The target is a bacterial ester cyclase.

Target sequence: MSEANKRTLLTLNKVVWNTGDVSRIGDFIHEDFIADYRPQGSLHQGLEDARKMVRGAHETFQDFHEEMHDVLAEGDRVVAHFTISGRQVGDWGAVSPTGKLLRYEEMAIFHFKDGKIVYQRGLVDNLRALYQRGSDAPETNPPSPRTNPEITRLQQSL

Starting minibinder sequence: MSDFDDEEERARRFERLLRLAIRFMRKKDSMSDEQLHRAFALFQELLDGGDFDPELLDEFEDVLS

This is the structural model for those sequences.
Amino acid sequence: MSEANKRTLLTLNKVVWNTGDVSRIGDFIHEDFIADYRPQGSLHQGLEDARKMVRGAHETFQDFHEEMHDVLAEGDRVVAHFTISGRQVGDWGAVSPTGKLLRYEEMAIFHFKDGKIVYQRGLVDNLRALYQRGSDAPETNPPSPRTNPEITRLQQSL
Amino acid sequence: MSDFDDEEERARRFERLLRLAIRFMRKKDSMSDEQLHRAFALFQELLDGGDFDPELLDEFEDVLS
Repeated sequence: MSEANKRTLLTLNKVVWNTGDVSRIGDFIHEDFIADYRPQGSLHQGLEDARKMVRGAHETFQDFHEEMHDVLAEGDRVVAHFTISGRQVGDWGAVSPTGKLLRYEEMAIFHFKDGKIVYQRGLVDNLRALYQRGSDAPETNPPSPRTNPEITRLQQSL
Repeated sequence: MSDFDDEEERARRFERLLRLAIRFMRKKDSMSDEQLHRAFALFQELLDGGDFDPELLDEFEDVLS
């Protein structure tokens, strides 16, 4: 159960988030889905909002990519640590396009129902991202987080 | 306290939570089931609150000690 939930999350990441292809999103995300990033971000509800999140990411960022570093599962919950990267070519909230490379981390918790993601909430390091929008060189960035070798093996088995 | 000072304080709490959450992921394999459950619960509560309550941050750090 916990291992299946990790695989579902990693497959969603590979097949939907990192491709921008939302056609299979209902294979991974429950119809009662909620992503709640308030007050710093937005509330998203249902499959159509989940599709908009993915499309929005790829519209905002050229070469959008999420690199999964680690995933921890307990019962029906999963916590994931990952890095988001891309060149800002679209509006990012109220921030007009800068054309600059952004790279920032997220820690997110996911709840599962019927083998699909029904809830997520994340901690996004957008202060570092804002800091970098004025620079093409990530001189103030911390080193990239290490990826747990177990995640690499799981991703290769997908 | 000005809006800018509040934003700076919130940013510091956010950065602390991020560092603690990364520590949580690194220590998960050495934690008991009770510690893991409590760490999950505290992380969820910190995210739900949105103000990154320093007392909850202290509790989260204690679980990870």

All structures and binding outcomes here are computed predictions, and none has been measured in an experiment.

The first design combines E15Q and M25L in binder helix 1 and is computed to be strongly favorable relative to the starting sequence. Glu15 has no steady contact, whereas Gln15 hydrogen-bonds to target Asp125 and removes a negative charge near that acid. Leu25 keeps the methionine's contacts with target Asp70, Leu72, Val79 and Met107, and trades Val71 for His81. Either mutation could account for the gain, and both enter the parent, the best design so far.

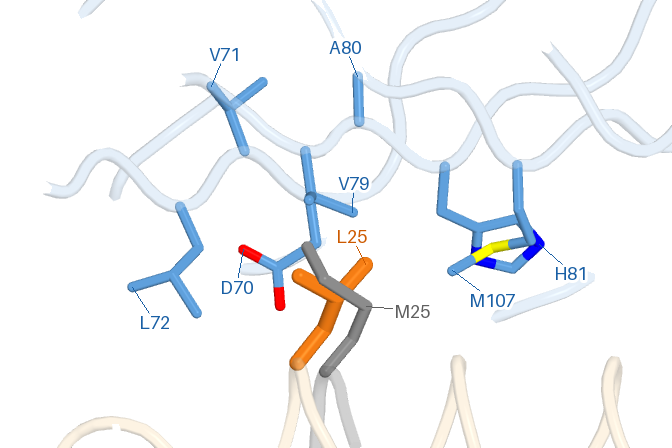
M25L among target Asp70, Leu72, Val79, His81 and Met107, with the old side chain gray, the new one orange and target residues blue. Each close-up shows one of several predicted models, with close polar atoms joined by dashes; the discussion ignores those that don't recur across predictions.

R19Y with F52L is computed to be unfavorable, so the parent stands. Binder position 19 has no lasting contact as either residue. In a binder loop, Phe52 rests against target Leu123, a contact that Leu52 loses. The smaller side chain may fall short of the target, though the two mutations are not tested separately.

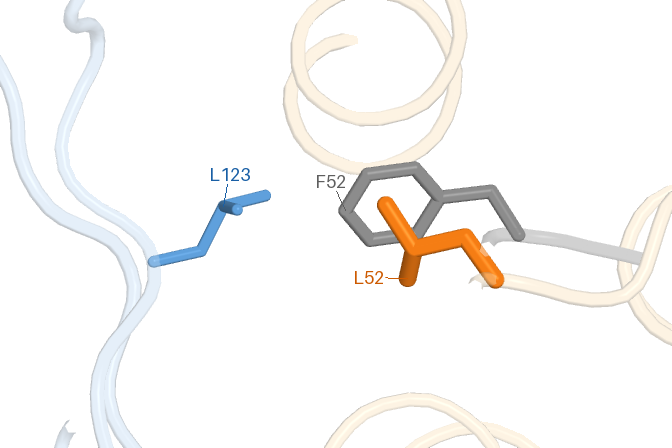
F52L beside target Leu123.

R10Y, in helix 1, is computed to be favorable and joins the parent. Arg10 only grazes target Gln40, while Tyr10 forms a hydrogen bond with this loop residue. The stiffer tyrosine plausibly holds a polar group in place better than a flexible arginine does.

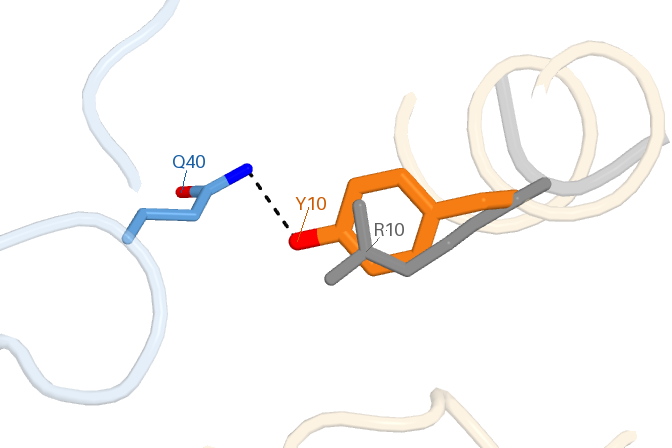
R10Y next to target Gln40.

For L25N, the computed effect is strongly unfavorable, and leucine stays. Binder Leu25 lies against target Asp70, Leu72, Val79, His81 and Met107. With Asn25 the binder cannot be placed reliably, so there are no new contacts to compare. A likely cause is the cost of burying a polar amide in a largely hydrophobic patch that accepts both methionine and leucine.

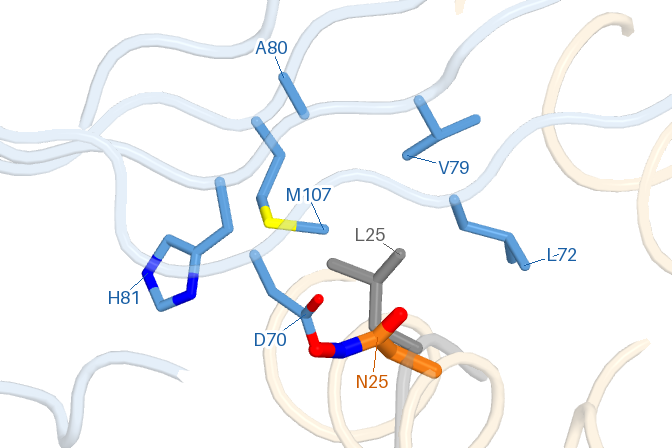
L25N with target Asp70, Leu72, Val79, His81 and Met107.

L18K, also in helix 1, comes out as favorable in the calculation and is carried forward. Leu18 touches target Met107 and Asp125. Lys18 keeps both contacts and adds salt bridges to target Glu105 and Asp125. Lysine seems to suit this border between nonpolar and acidic surface, since its carbon chain can pack while its amine reaches the carboxylates.

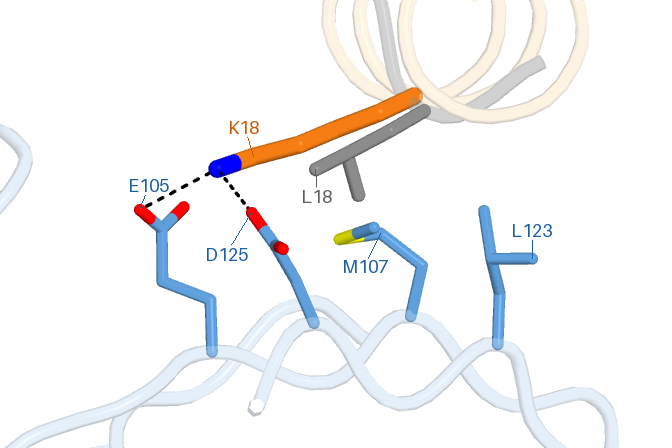
L18K among target Glu105, Met107, Leu123 and Asp125.

R26A is computed to be neutral and is not kept. Arg26 of helix 1 only brushes target Asp70 and Arg146, and Ala26 still brushes Asp70. The long, charged side chain apparently contributes little here.

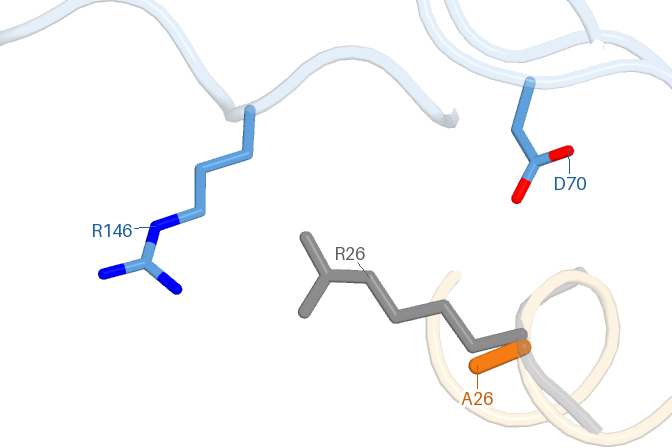
R26A near target Asp70 and Arg146.

Together, F4P and Q44A are computed to be unfavorable, and the parent is unchanged. Binder position 4 makes no regular contact before or after. Gln44, in helix 2, lies on target Ile109 and hydrogen-bonds to target His111 and Tyr119. Ala44 cannot make those bonds and only skims the surface. The binder also shifts, and its Lys18 loses the salt bridge to target Asp125. Loss of the glutamine is the likelier cause, although this design does not isolate it.

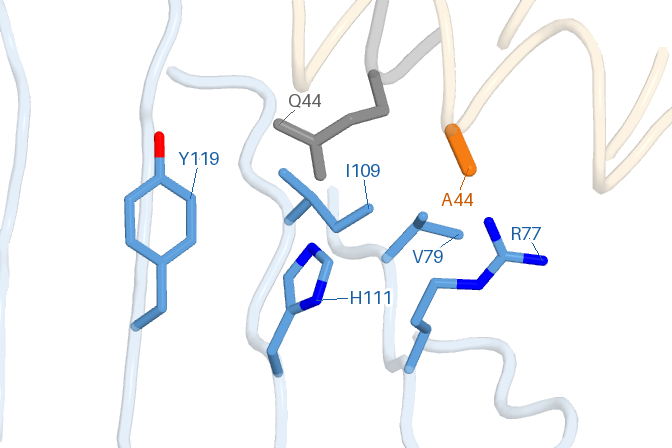
Q44A with target Arg77, Val79, Ile109, His111 and Tyr119.

S30A makes no appreciable computed difference and is left out. Neither serine nor alanine at this helix 1 position engages the target, which fits the result.

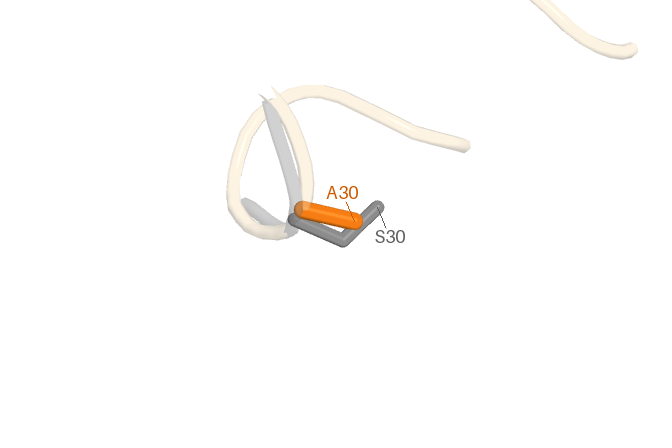
S30A, with no target residue close enough to be drawn.

The helix 2 pair F43L and D48T is computed to be unfavorable and is dropped. Phe43 spans target Val79, Met107 and Ile109, while Leu43 reaches only Val79. Asp48 forms a salt bridge with target Arg121, which gives way to a backbone hydrogen bond with Thr48. Reduced hydrophobic coverage, the missing charge pair or both could be responsible.

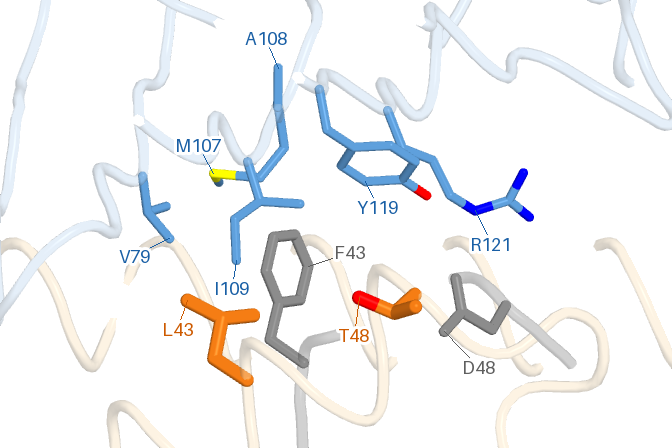
F43L and D48T with target Val79, Met107, Ile109 and Arg121.

A strongly unfavorable result is computed for F40Q, so the parent keeps its phenylalanine. From helix 2, Phe40 covers target strand residues Leu72, Ala73, Glu74, Arg77, Val78 and Val79. Gln40 makes only glancing contacts there, and binder Phe24 and Leu25 lose some packing too. A flexible amide probably cannot replace the broad, flat face of the ring.

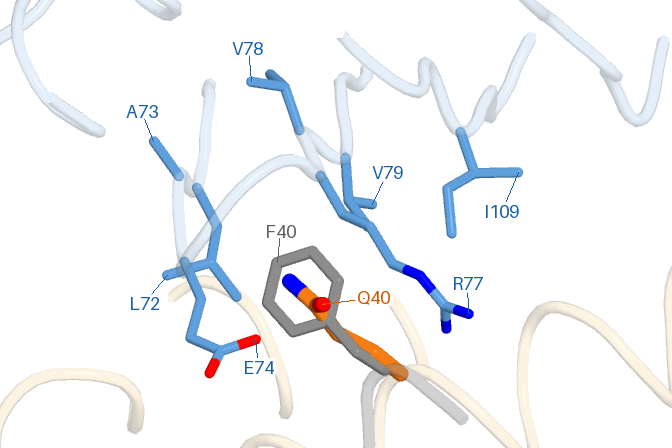
F40Q against target Leu72, Glu74, Arg77, Val79 and Ile109.

H37K, in helix 2, is computed to be neither favorable nor unfavorable, and histidine is retained. His37 both touches and hydrogen-bonds to target Glu74, whereas Lys37 only touches it. Either the bond is worth little, or a positive charge near the glutamate makes up for it.

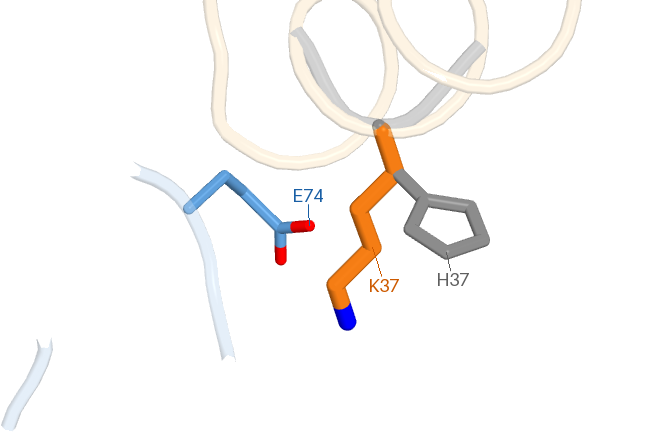
H37K beside target Glu74.

Q44I is computed to be highly unfavorable and is set aside. Binder Ile44 keeps the contact with target Ile109 and adds one with Arg77, but the glutamine's hydrogen bonds to target His111 and Tyr119 are gone. Together with the alanine design, this suggests that the site needs a hydrogen-bonding partner and that nonpolar bulk is no substitute.

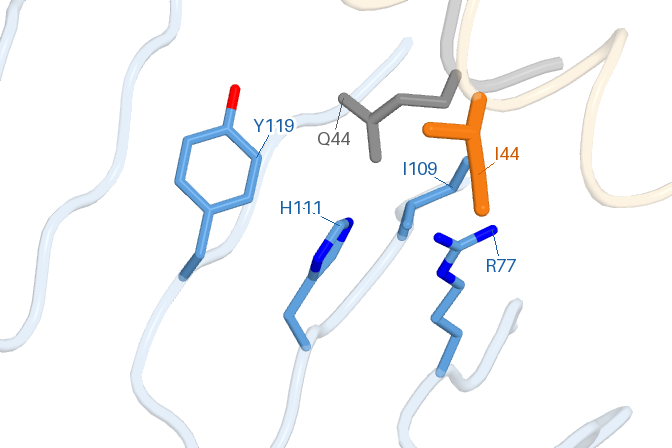
Q44I among target Arg77, Ile109, His111 and Tyr119.

Combining A21K with L47Q is computed to be very unfavorable, and neither is adopted. In the parent, Ala21 of helix 1 sits against target Met107, and Leu47 of helix 2 against target Ile109, Arg121 and Leu123. The new complex is too uncertain for its contacts to be read. Lysine may crowd a space suited to alanine, and glutamine may weaken a hydrophobic contact, but their effects cannot be told apart.

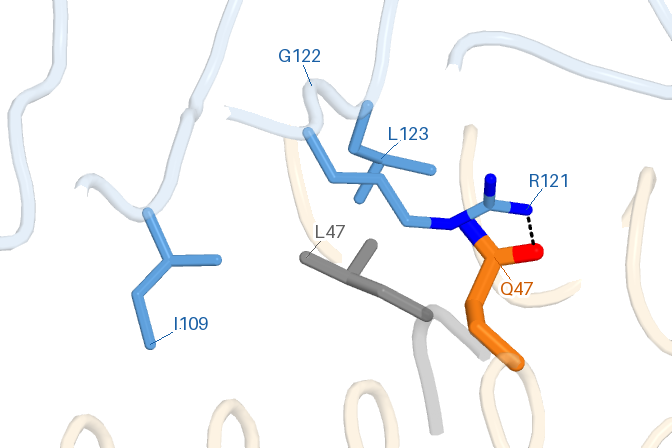
L47Q with target Ile109, Arg121, Gly122 and Leu123.

With F14E and F40Y, the computed outcome is strongly unfavorable, and the parent remains. Phe14 of helix 1 contacts target Leu123, Val124 and Asp125. Glu14 keeps only Leu123 and may be repelled by Asp125. Binder Tyr40 adds hydrogen bonding to the target backbone at Leu72 and Glu74 and reaches Ile109, but loses the phenylalanine's contacts with Ala73 and Val78. Binder Phe24 and Leu25 also lose some packing. Either the new charge or the added hydroxyl could be at fault, and the extra hydrogen bonds do not rescue the pair.

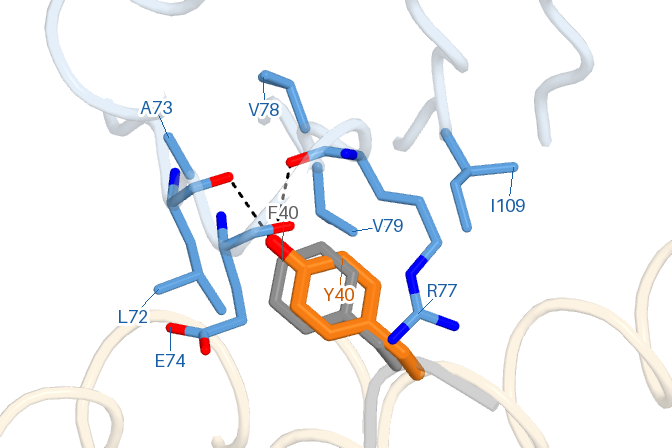
F40Y against target Leu72, Ala73, Glu74, Arg77, Val78 and Val79.

F4P paired with F14S is computed to be about neutral and is not taken forward. Binder position 4 again has no steady contact. Ser14 gives up the ring's packing and just grazes target Leu123. New contacts may compensate, including a hydrogen bond from binder Gln15 to target Asp125 and packing of binder Ile22 on target Met107. The ring at position 14 thus looks dispensable, so its removal alone is unlikely to explain the previous design's result.

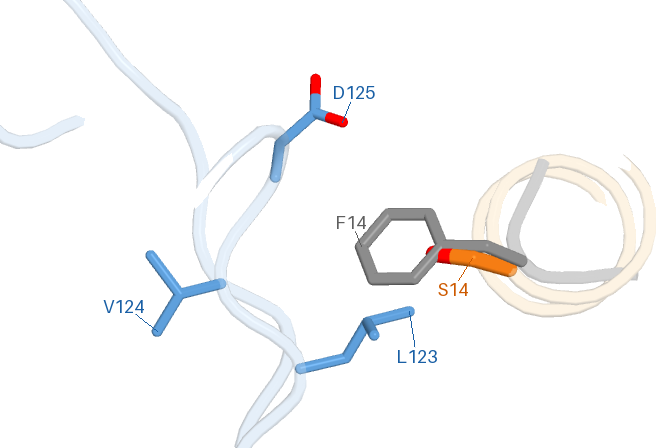
F14S near target Leu123, Val124 and Asp125.

L36M leaves the computed outcome essentially unchanged, and leucine is kept. Both side chains reach from helix 2 to target Leu72 and Glu74, so these similarly sized hydrophobic residues appear interchangeable here.

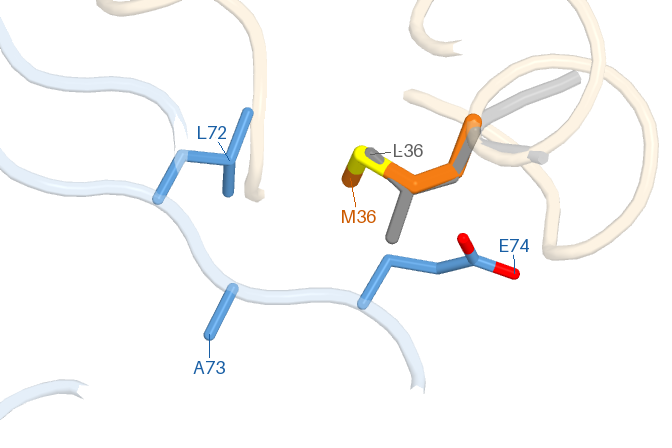
L36M beside target Leu72, Ala73 and Glu74.

The best design overall carries R10Y, E15Q, L18K and M25L. It is computed to be strongly favorable relative to the start, and its interface is predicted with confidence.

Final sequence: MSDFDDEEEYARRFQRLKRLAIRFLRKKDSMSDEQLHRAFALFQELLDGGDFDPELLDEFEDVLS

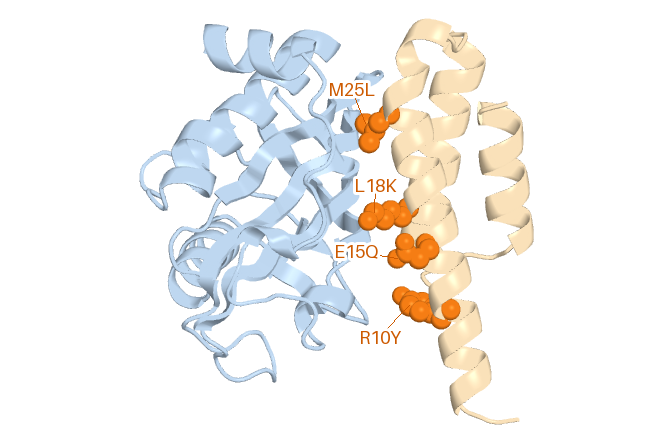
The whole final complex, with the target pale blue, the binder pale orange and the side chains changed by R10Y, E15Q, L18K and M25L as orange spheres.

The predictions favor a binder whose two helices lay hydrophobic side chains across the target's strands, over Leu72, Val79, Met107, Ile109 and Leu123. The clearest preferences on the binder are phenylalanine at 40 and a nonpolar residue such as leucine at 25. Paired mutations suggest, less firmly, keeping a small Ala21, a hydrophobic Leu47 and aromatic Phe43 and Phe52.

Around that core, the predictions favor matched polar groups: Gln44 for target His111 and Tyr119, Lys18 for target Glu105 and Asp125, and possibly Asp48 for target Arg121. Binder Tyr10 is favorable and Gln15 may be, although their hydrogen bonds are not among the steady contacts of the final complex. Binder positions 26, 30, 36 and 37 tolerate the substitutions tried, as do 4 and 14 when changed together to proline and serine.

The changes to avoid for predicted binding are polar amides at binder positions 25 and 40 and nonpolar replacements for Gln44. Lysine at 21, glutamine at 47, glutamate at 14 and tyrosine at 40 are also suspect, though each is seen only alongside another mutation.